The target was a two-component response regulator from Erythrobacteraceae.

Target sequence: MRAIIVEDEFLAAIHAESVLERCGVQVIGTAEDMEGALALSDERPNLALVDLNLRDGFTGPAIGSSLARTGVEIVFVTANPSQLEGCNEFASPVIEKPIDEQLLVDTVERIKRQAKPTSQAY

The binder was a 65-residue helical minibinder with this starting sequence: SEERRRRQAREVLEFLEEHEPGGRSEEYRRRHAELREAARRAFDDPGEERRFRRAAKEFLRVLSQ

Predicted starting complex, target first:
């Protein structure tokens, strides 16, 4: 599983990266705004952790929707979960900051199981 | 970029100032000091970025304890 992190605060991004690595998820890049996130999408991630408020403003929901339309699994990570009311188009999971490490691990492991092909069920 | 590296280093230095090591464990104080020094070096030298990121990860491990 290959992830990007869209987060403008360095320590928050490093923290999220270290947790994803513990889950066996490769972090292929970090971005601080929409331009950076869309540029990283060209590298075909299958997971994105997205904060709502970024260096270019309140662009997280739009970033999440844009990436989700291409099949990227989205997890929002934010200090202000209520800001997603009415703008979480794909009903993506939301984790409140500061990150509860076990909650993020559990969320990612659920996504990994749901993303597996049904051929394993035969 | 050089601008992003310097901003990230300054962000960490400001965070550490707000989370002073007094009243904390010896390991916390050591990691705090190590990250502060790594951030200072990375501000001036792009070759220090890997050490800066590693020090940040180690500090976050003890911060979460």
């Amino acid at each position: 599983m290959r992830a990007i992190i869209v987060e403008d605060e360095f320590l928050a991004a490093i923290h999220a990266e270290s947790v994803l690595e513990r889950c066996g998820v490769q972090v292929i890049g970090t971005a601080e705004d929409m331009e950076g996130a869309l540029a990283l999408s060209d590298e075909r991630p299958n997971l994105a952790l997205v904060d709502l408020n970024l260096r270019d403003g309140f662009t997280g929901p739009a970033i999440g929707s844009s990436l989700a339309r291409t099949g990227v699994e989205i997890v929002f990570v934010t200090a202000n979960p209520s800001q997603l009311e009415g703008c979480n188009e794909f009903a993506s999971p939301v984790i409140e900051k500061p990150i509860d490490e076990q909650l993020l691990v559990d969320t990612v492991e659920r996504i990994k199981r749901q993303a597996k092909p049904t051929s394993q069920a035969y | 970029s050089e601008e992003r590296r310097r901003r990230q280093a300054r962000e960490v230095l400001e965070f550490l100032e707000e989370h002073e090591p007094g009243g904390r464990s010896e390991e916390y104080r050591r990691r705090h000091a190590e990250l502060r020094e790594a951030a200072r070096r990375a501000f001036d030298d792009p070759g220090e970025e890997r050490r800066f990121r590693r020090a940040a990860k180690e500090f976050l491990r003890v911060l979460s304890q």

The site lay mainly on target helices, with nonpolar F10, L11 and I14 beside polar or charged H15, E17, S18, E21 and R22. It also included the target's E101 and, in a loop, E32. All structures and binding outcomes here came from computed models of the complex, not from measurement.

At the start, the binder's first helix met the target's F10 and L11 through Q8, E11, V12 and F15. On its third helix, F52 touched the target's F10, L60 lay against L11, I14 and H15, and R53 and K57 paired with target glutamates.

## Design 1

Changing Q to H at position 8, E to A at position 17 and L to F at position 60 was predicted to weaken binding. Binder H8 stayed against the target's F10 and added a hydrogen bond to E32. However, binder F60 lost the leucine's contact with target I14, and binder E11 stopped packing against target E9 and F10. These losses may have outweighed the gains. Position 17 had no steady contact either way, and the starting design was kept.

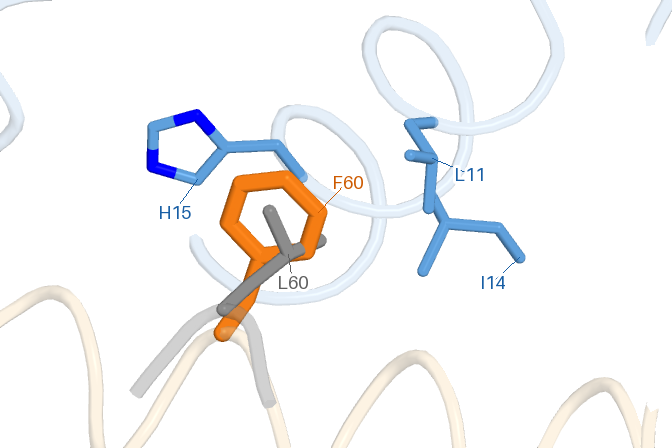
L to F at position 60 beside target L11, I14 and H15, with the old side chain gray, the new one orange and target residues blue. Each close-up shows one of several predicted models, with close polar atoms joined by dashes; the text goes by what most predictions agree on, which may be fewer bonds.

## Design 2

Changing V to A at position 12, E to A at position 17 and L to F at position 60 was predicted to weaken binding greatly. Binder F60 retained the leucine's partners this time, but the short A12 lost valine's packing on target F10 and L11, and binder R53 left target I14. Thinner nonpolar contact may have hurt in this setting, though no change was tested alone. The starting design remained the best so far.

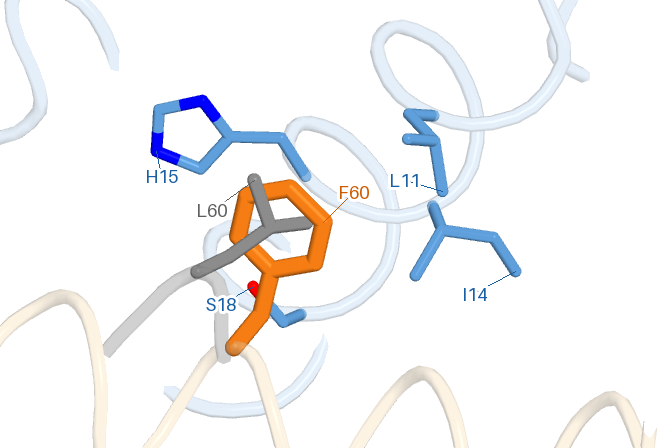
L to F at position 60 near target L11, I14, H15 and S18.

## Design 3

Changing F to L at position 15, A to L at position 56 and L to F at position 60 was predicted to strengthen binding. Binder A56 had only grazed the target's F10, L11 and I14, whereas leucine packed against them all, plausibly filling a gap over this greasy patch. Binder F60 rested on target I14 and H15, K57 gained a backbone hydrogen bond to target S18, and R61 reached target R22.

Binder L15 had no steady contact, and R7 lost both its salt bridge to target E32 and its closeness to the like-charged target R55. Credit could not be divided among the changes, and all were carried forward in the new best design so far.

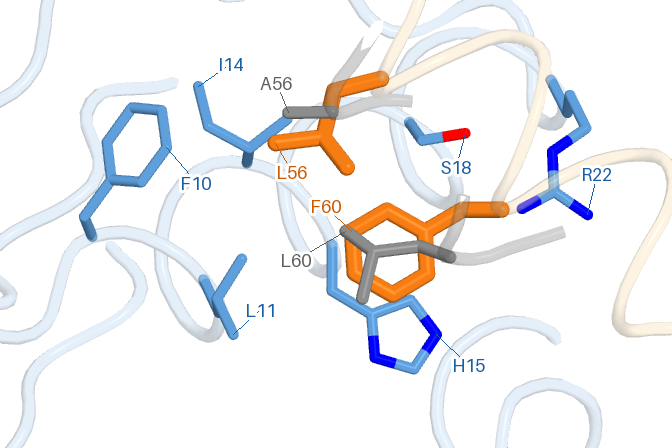
L to F at position 60 and A to L at position 56, with target F10, L11, I14 and H15.

## Design 4

Changing R to Q at position 4, E to I at position 11 and S to I at position 64 was predicted to weaken binding sharply. Binder R4's salt bridge to target E32 became a hydrogen bond, and I64, having no hydroxyl, lost serine's bond to target E101. Position 11 still touched target L11. Poorer pairing with these acids probably contributed, and design 3 stayed ahead.

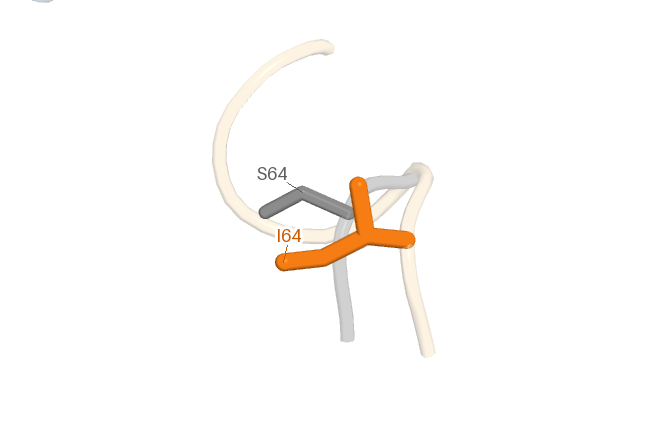
S to I at position 64, with the old binder laid onto the new pose and no target residue close enough to draw.

## Design 5

A large weakening of binding was predicted for E to Q at position 11, R to E at position 53 and F to Y at position 60. Binder Q11 and Y60 kept their predecessors' partners, and E53 packed on target F10 and I14, which arginine had only brushed. The contacts did not explain the loss, and the changes were dropped.

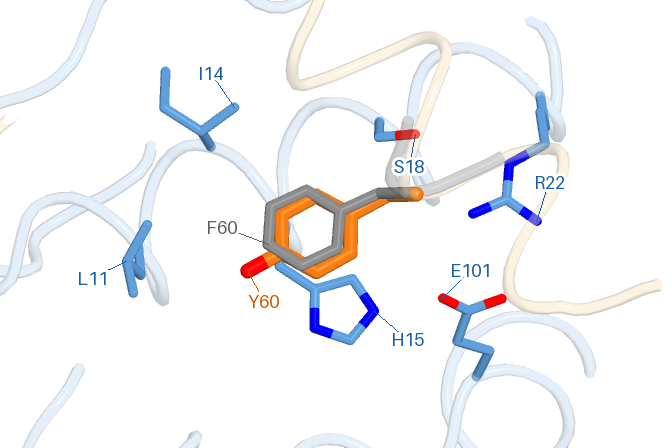
F to Y at position 60 near target L11, I14, H15 and S18.

## Design 6

Changing Q to L at position 8, E to G at position 11 and S to H at position 64 was predicted to weaken binding greatly. No reliable complex emerged, so only the old contacts offered clues. Glycine removed a side chain that had touched target L11 and tends to destabilize helices, while histidine replaced the serine bonded to target E101. Design 3 was retained.

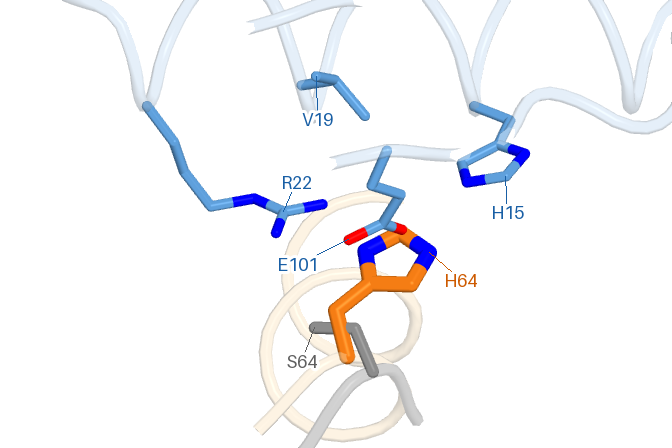
S to H at position 64, overlaid on the earlier pose near target H15, R22 and E101.

## Design 7

With R to Y at position 4, Q to F at position 8 and R to Y at position 53, predicted binding was much weaker. The binder could not be placed with confidence. Tyrosine could not reproduce R4's salt bridge to target E32, and the new rings may have crowded the area around target F10. None was kept.

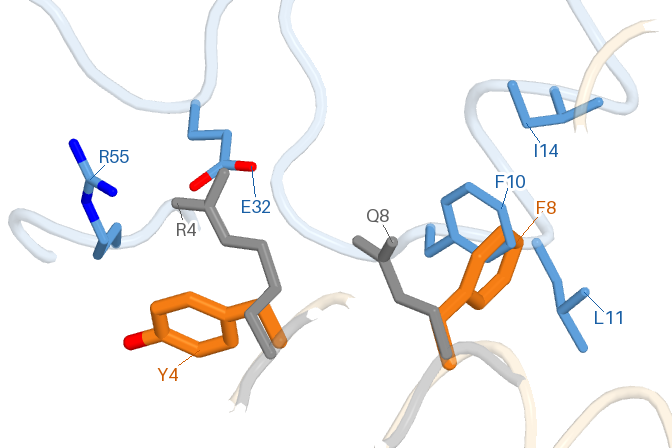
R to Y at position 4 and Q to F at position 8, overlaid on the earlier pose near target F10 and E32.

## Design 8

Changing R to F at position 4, K to F at position 57 and F to I at position 60 was predicted to weaken binding severely. The binder's position was uncertain. Its R4 had paired with target E32, and its K57 with E17 and E21, so losing both positive charges against an acidic surface was a plausible cause. Design 3 still stood.

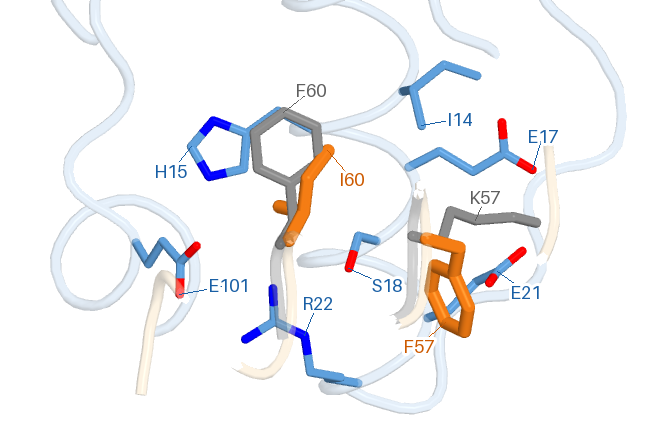
K to F at position 57 and F to I at position 60, overlaid on the earlier pose near target I14, H15, E17 and E21.

## Design 9

Together, Q to W at position 8, F to Y at position 60 and R to D at position 61 were predicted to weaken binding markedly. No dependable arrangement was found. Tryptophan may have been too bulky beside target F10, and aspartate too short to replace arginine's packing on target R22. The changes were discarded.

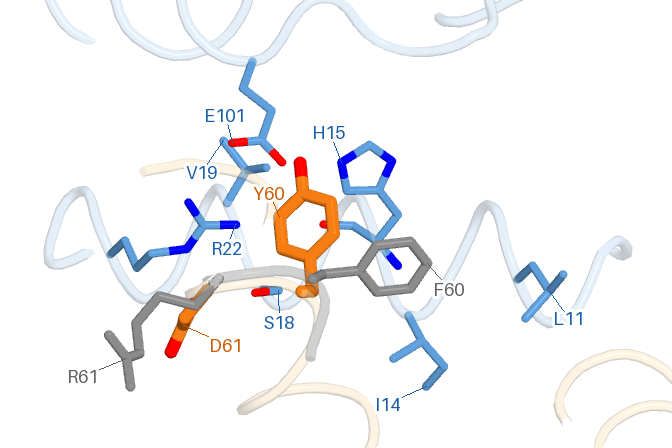
F to Y at position 60 and R to D at position 61, overlaid on the earlier pose near target I14, H15 and R22.

## Design 10

Changing Q to H at position 8, V to A at position 12 and E to Y at position 49 was predicted to strengthen binding. Binder H8 packed on target F10 as glutamine had, A12 only skimmed target L11, and Y49 lightly touched F10 where glutamate had made no steady contact. Rings around F10 may have helped, but these small differences did not clearly explain the gain.

H8 and A12 had each appeared in a design with weaker predicted binding, so their surroundings apparently mattered. All the changes were carried forward, making this the best design so far.

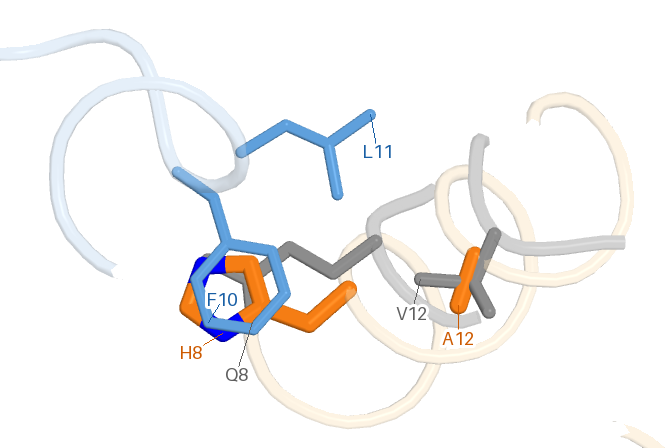
Q to H at position 8 and V to A at position 12 beside target F10 and L11.

## Design 11

Changing E to P at position 26, R to A at position 31 and E to R at position 34 was predicted to leave binding about the same. All lay on the binder's second helix, without steady target contact before or after, which probably explained the tolerance. Design 10 was kept.

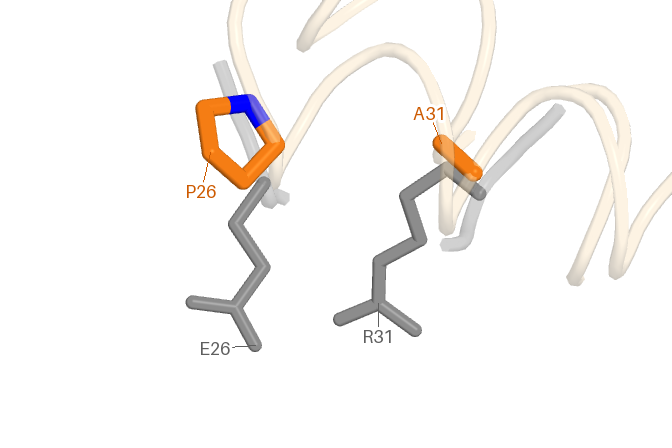
E to P at position 26 and R to A at position 31, with no target residue close enough to draw.

## Design 12

Changing R to F at position 4, A to W at position 12 and S to R at position 64 was predicted to weaken binding heavily. The model gave no trustworthy placement. The charge that had paired with target E32 was gone, and much larger side chains may not have fitted near target L11 and E101. Design 10 remained ahead.

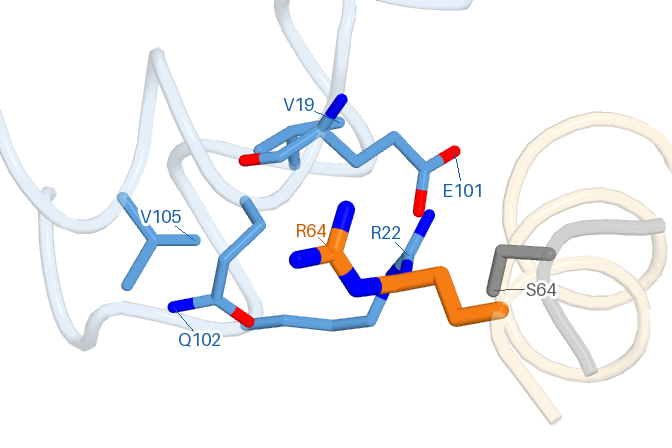
S to R at position 64, overlaid on the earlier pose near target R22, E101 and V105.

## Design 13

Predicted binding weakened greatly with A to M at position 12, K to R at position 57 and F to L at position 60. The complex was too uncertain to read. Arginine preserved the charge, but its broader tip may have fitted less well than lysine among target E17, S18 and E21. The other changes could equally have been responsible, and none was adopted.

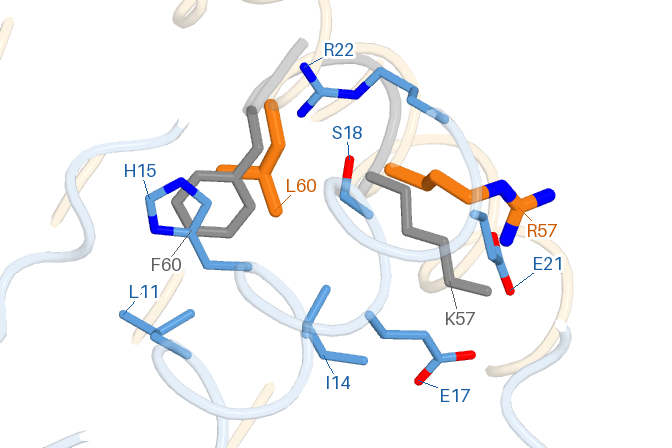
F to L at position 60 and K to R at position 57, overlaid on the earlier pose near target I14, H15, E17 and E21.

## Design 14

Changing E to L at position 11, A to D at position 12 and L to I at position 15 was predicted to weaken binding sharply. No convincing complex formed. These binder positions had all bordered the target's L11, where a charged aspartate would be costly to bury. Design 10 was retained.

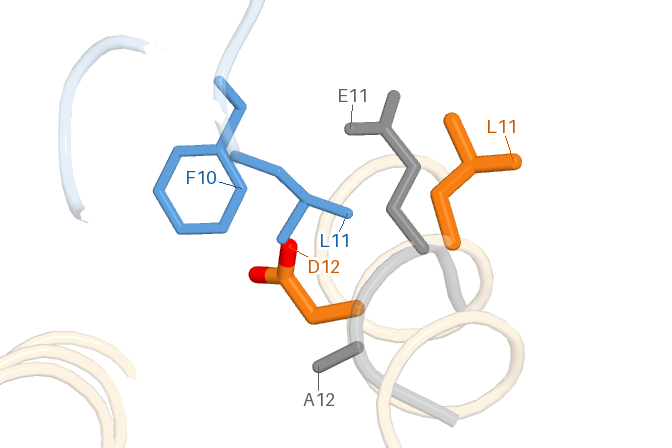
E to L at position 11 and A to D at position 12, overlaid on the earlier pose beside target F10 and L11.

## Design 15

The combination of R to E at position 10, R to A at position 31 and R to L at position 36 was predicted to make little difference to binding. Neither the old nor the new residues steadily touched the target, suggesting that positive charge mattered mainly where it had a partner. Design 10 stayed in place.

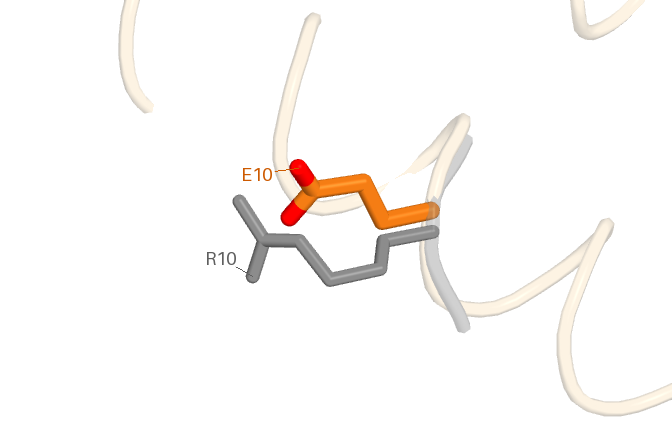
R to E at position 10, with no target residue close enough to draw.

## Design 16

Changing H to R at position 8, L to A at position 56 and F to M at position 60 was predicted to weaken binding greatly. Binder R8 and R7 gained salt bridges to target E32, but A56 only grazed the target's nonpolar patch. Binder M60 traded target I14 for L11, and K57 lost its hold on target S18 and its packing on E21. Extra charge pairs apparently could not offset a looser center, and the changes were dropped.

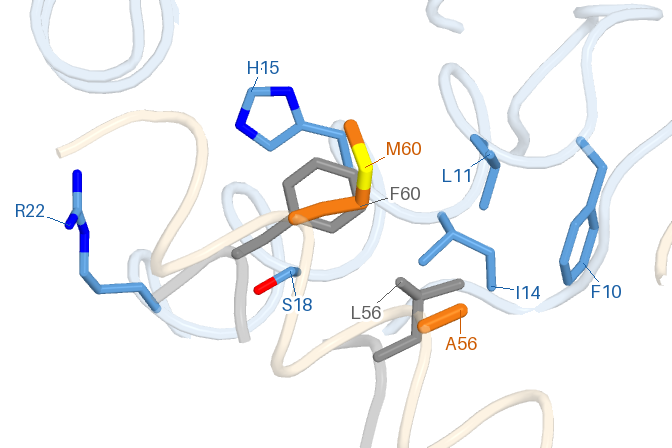
F to M at position 60 and L to A at position 56, with target F10, L11, I14 and H15.

## Design 17

Much weaker binding was predicted after H to F at position 8, E to K at position 11 and F to W at position 52. The binding arrangement was unresolved. Binder H8 and F52 had both packed on target F10, so larger rings may have crowded it, while the charge next to target L11 was reversed. Design 10 still led.

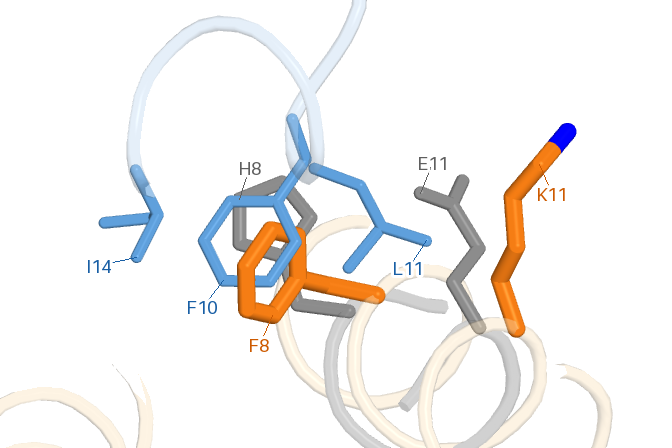
E to K at position 11 and H to F at position 8, overlaid on the earlier pose near target F10, L11 and I14.

## Design 18

Changing R to A at position 4, Y to H at position 49 and K to P at position 57 was predicted to weaken binding severely. Without a reliable complex, the cause could only be inferred. The charges facing target E32, E17 and E21 were removed, and proline may have distorted the binder's third helix. None of this was kept.

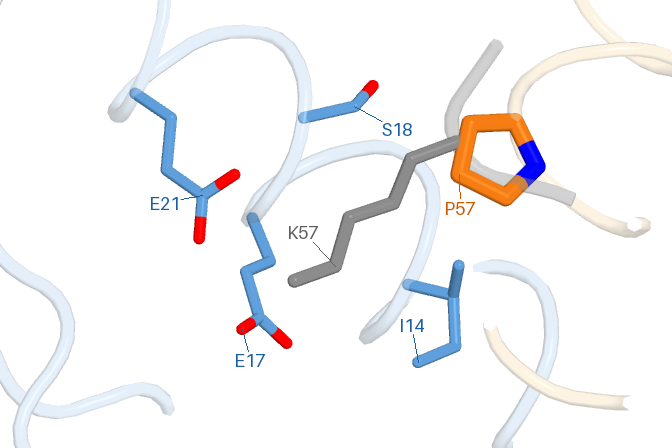
K to P at position 57 near target I14, E17, S18 and E21.

## Design 19

Changing Y to F at position 49, L to V at position 56 and K to R at position 57 was predicted to weaken binding greatly. Although each change was conservative, the binder had no well-supported position. Shorter valine may have underfilled the space over target F10, L11 and I14, and arginine may again have fitted poorly between the target's glutamates. The changes were set aside.

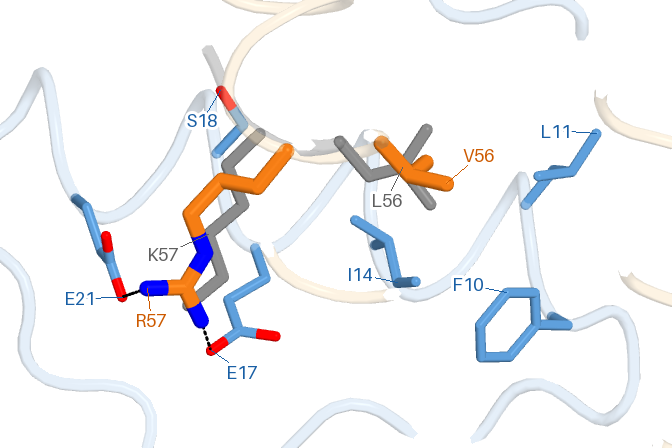
K to R at position 57 and L to V at position 56, overlaid on the earlier pose near target F10, I14, E17 and E21.

## The resulting binder

Design 10 was the best overall, with a confidently modelled interface and much stronger predicted binding than the start. It carried H8, A12, L15, Y49, L56 and F60.

Final sequence: SEERRRRHAREALELLEEHEPGGRSEEYRRRHAELREAARRAFDDPGEYRRFRRALKEFFRVLSQ

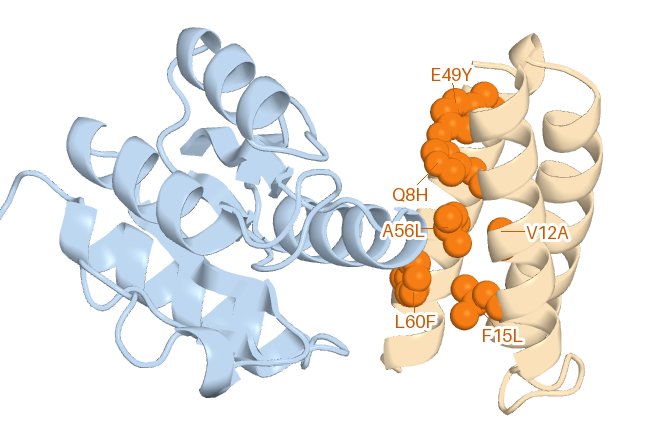
The whole final complex, with the target pale blue, the binder pale orange and side chains that differ from the start as orange spheres.

## What the target wanted

The predictions favored close nonpolar packing over the target's F10, L11 and I14. Binder L56 spanned that patch, H8 and F52 lay against target F10, E11 and L15 against target L11, and F60 against target I14 and H15.

Around this center, they favored positive side chains facing target acids: binder R4 with E32, R53 with E17, and K57 with E17 and E21. Binder R61 supplied a long side chain against target R22, and S64 a small hydrogen-bond donor for target E101.

Because changes came in groups, individual preferences remained inferences. The predictions argued against shrinking position 56, replacing R4, K57 or S64, putting the bulkiest rings near target F10, or placing large or charged residues at position 12. Changes away from the interface, such as those on the second helix, offered no predicted gain.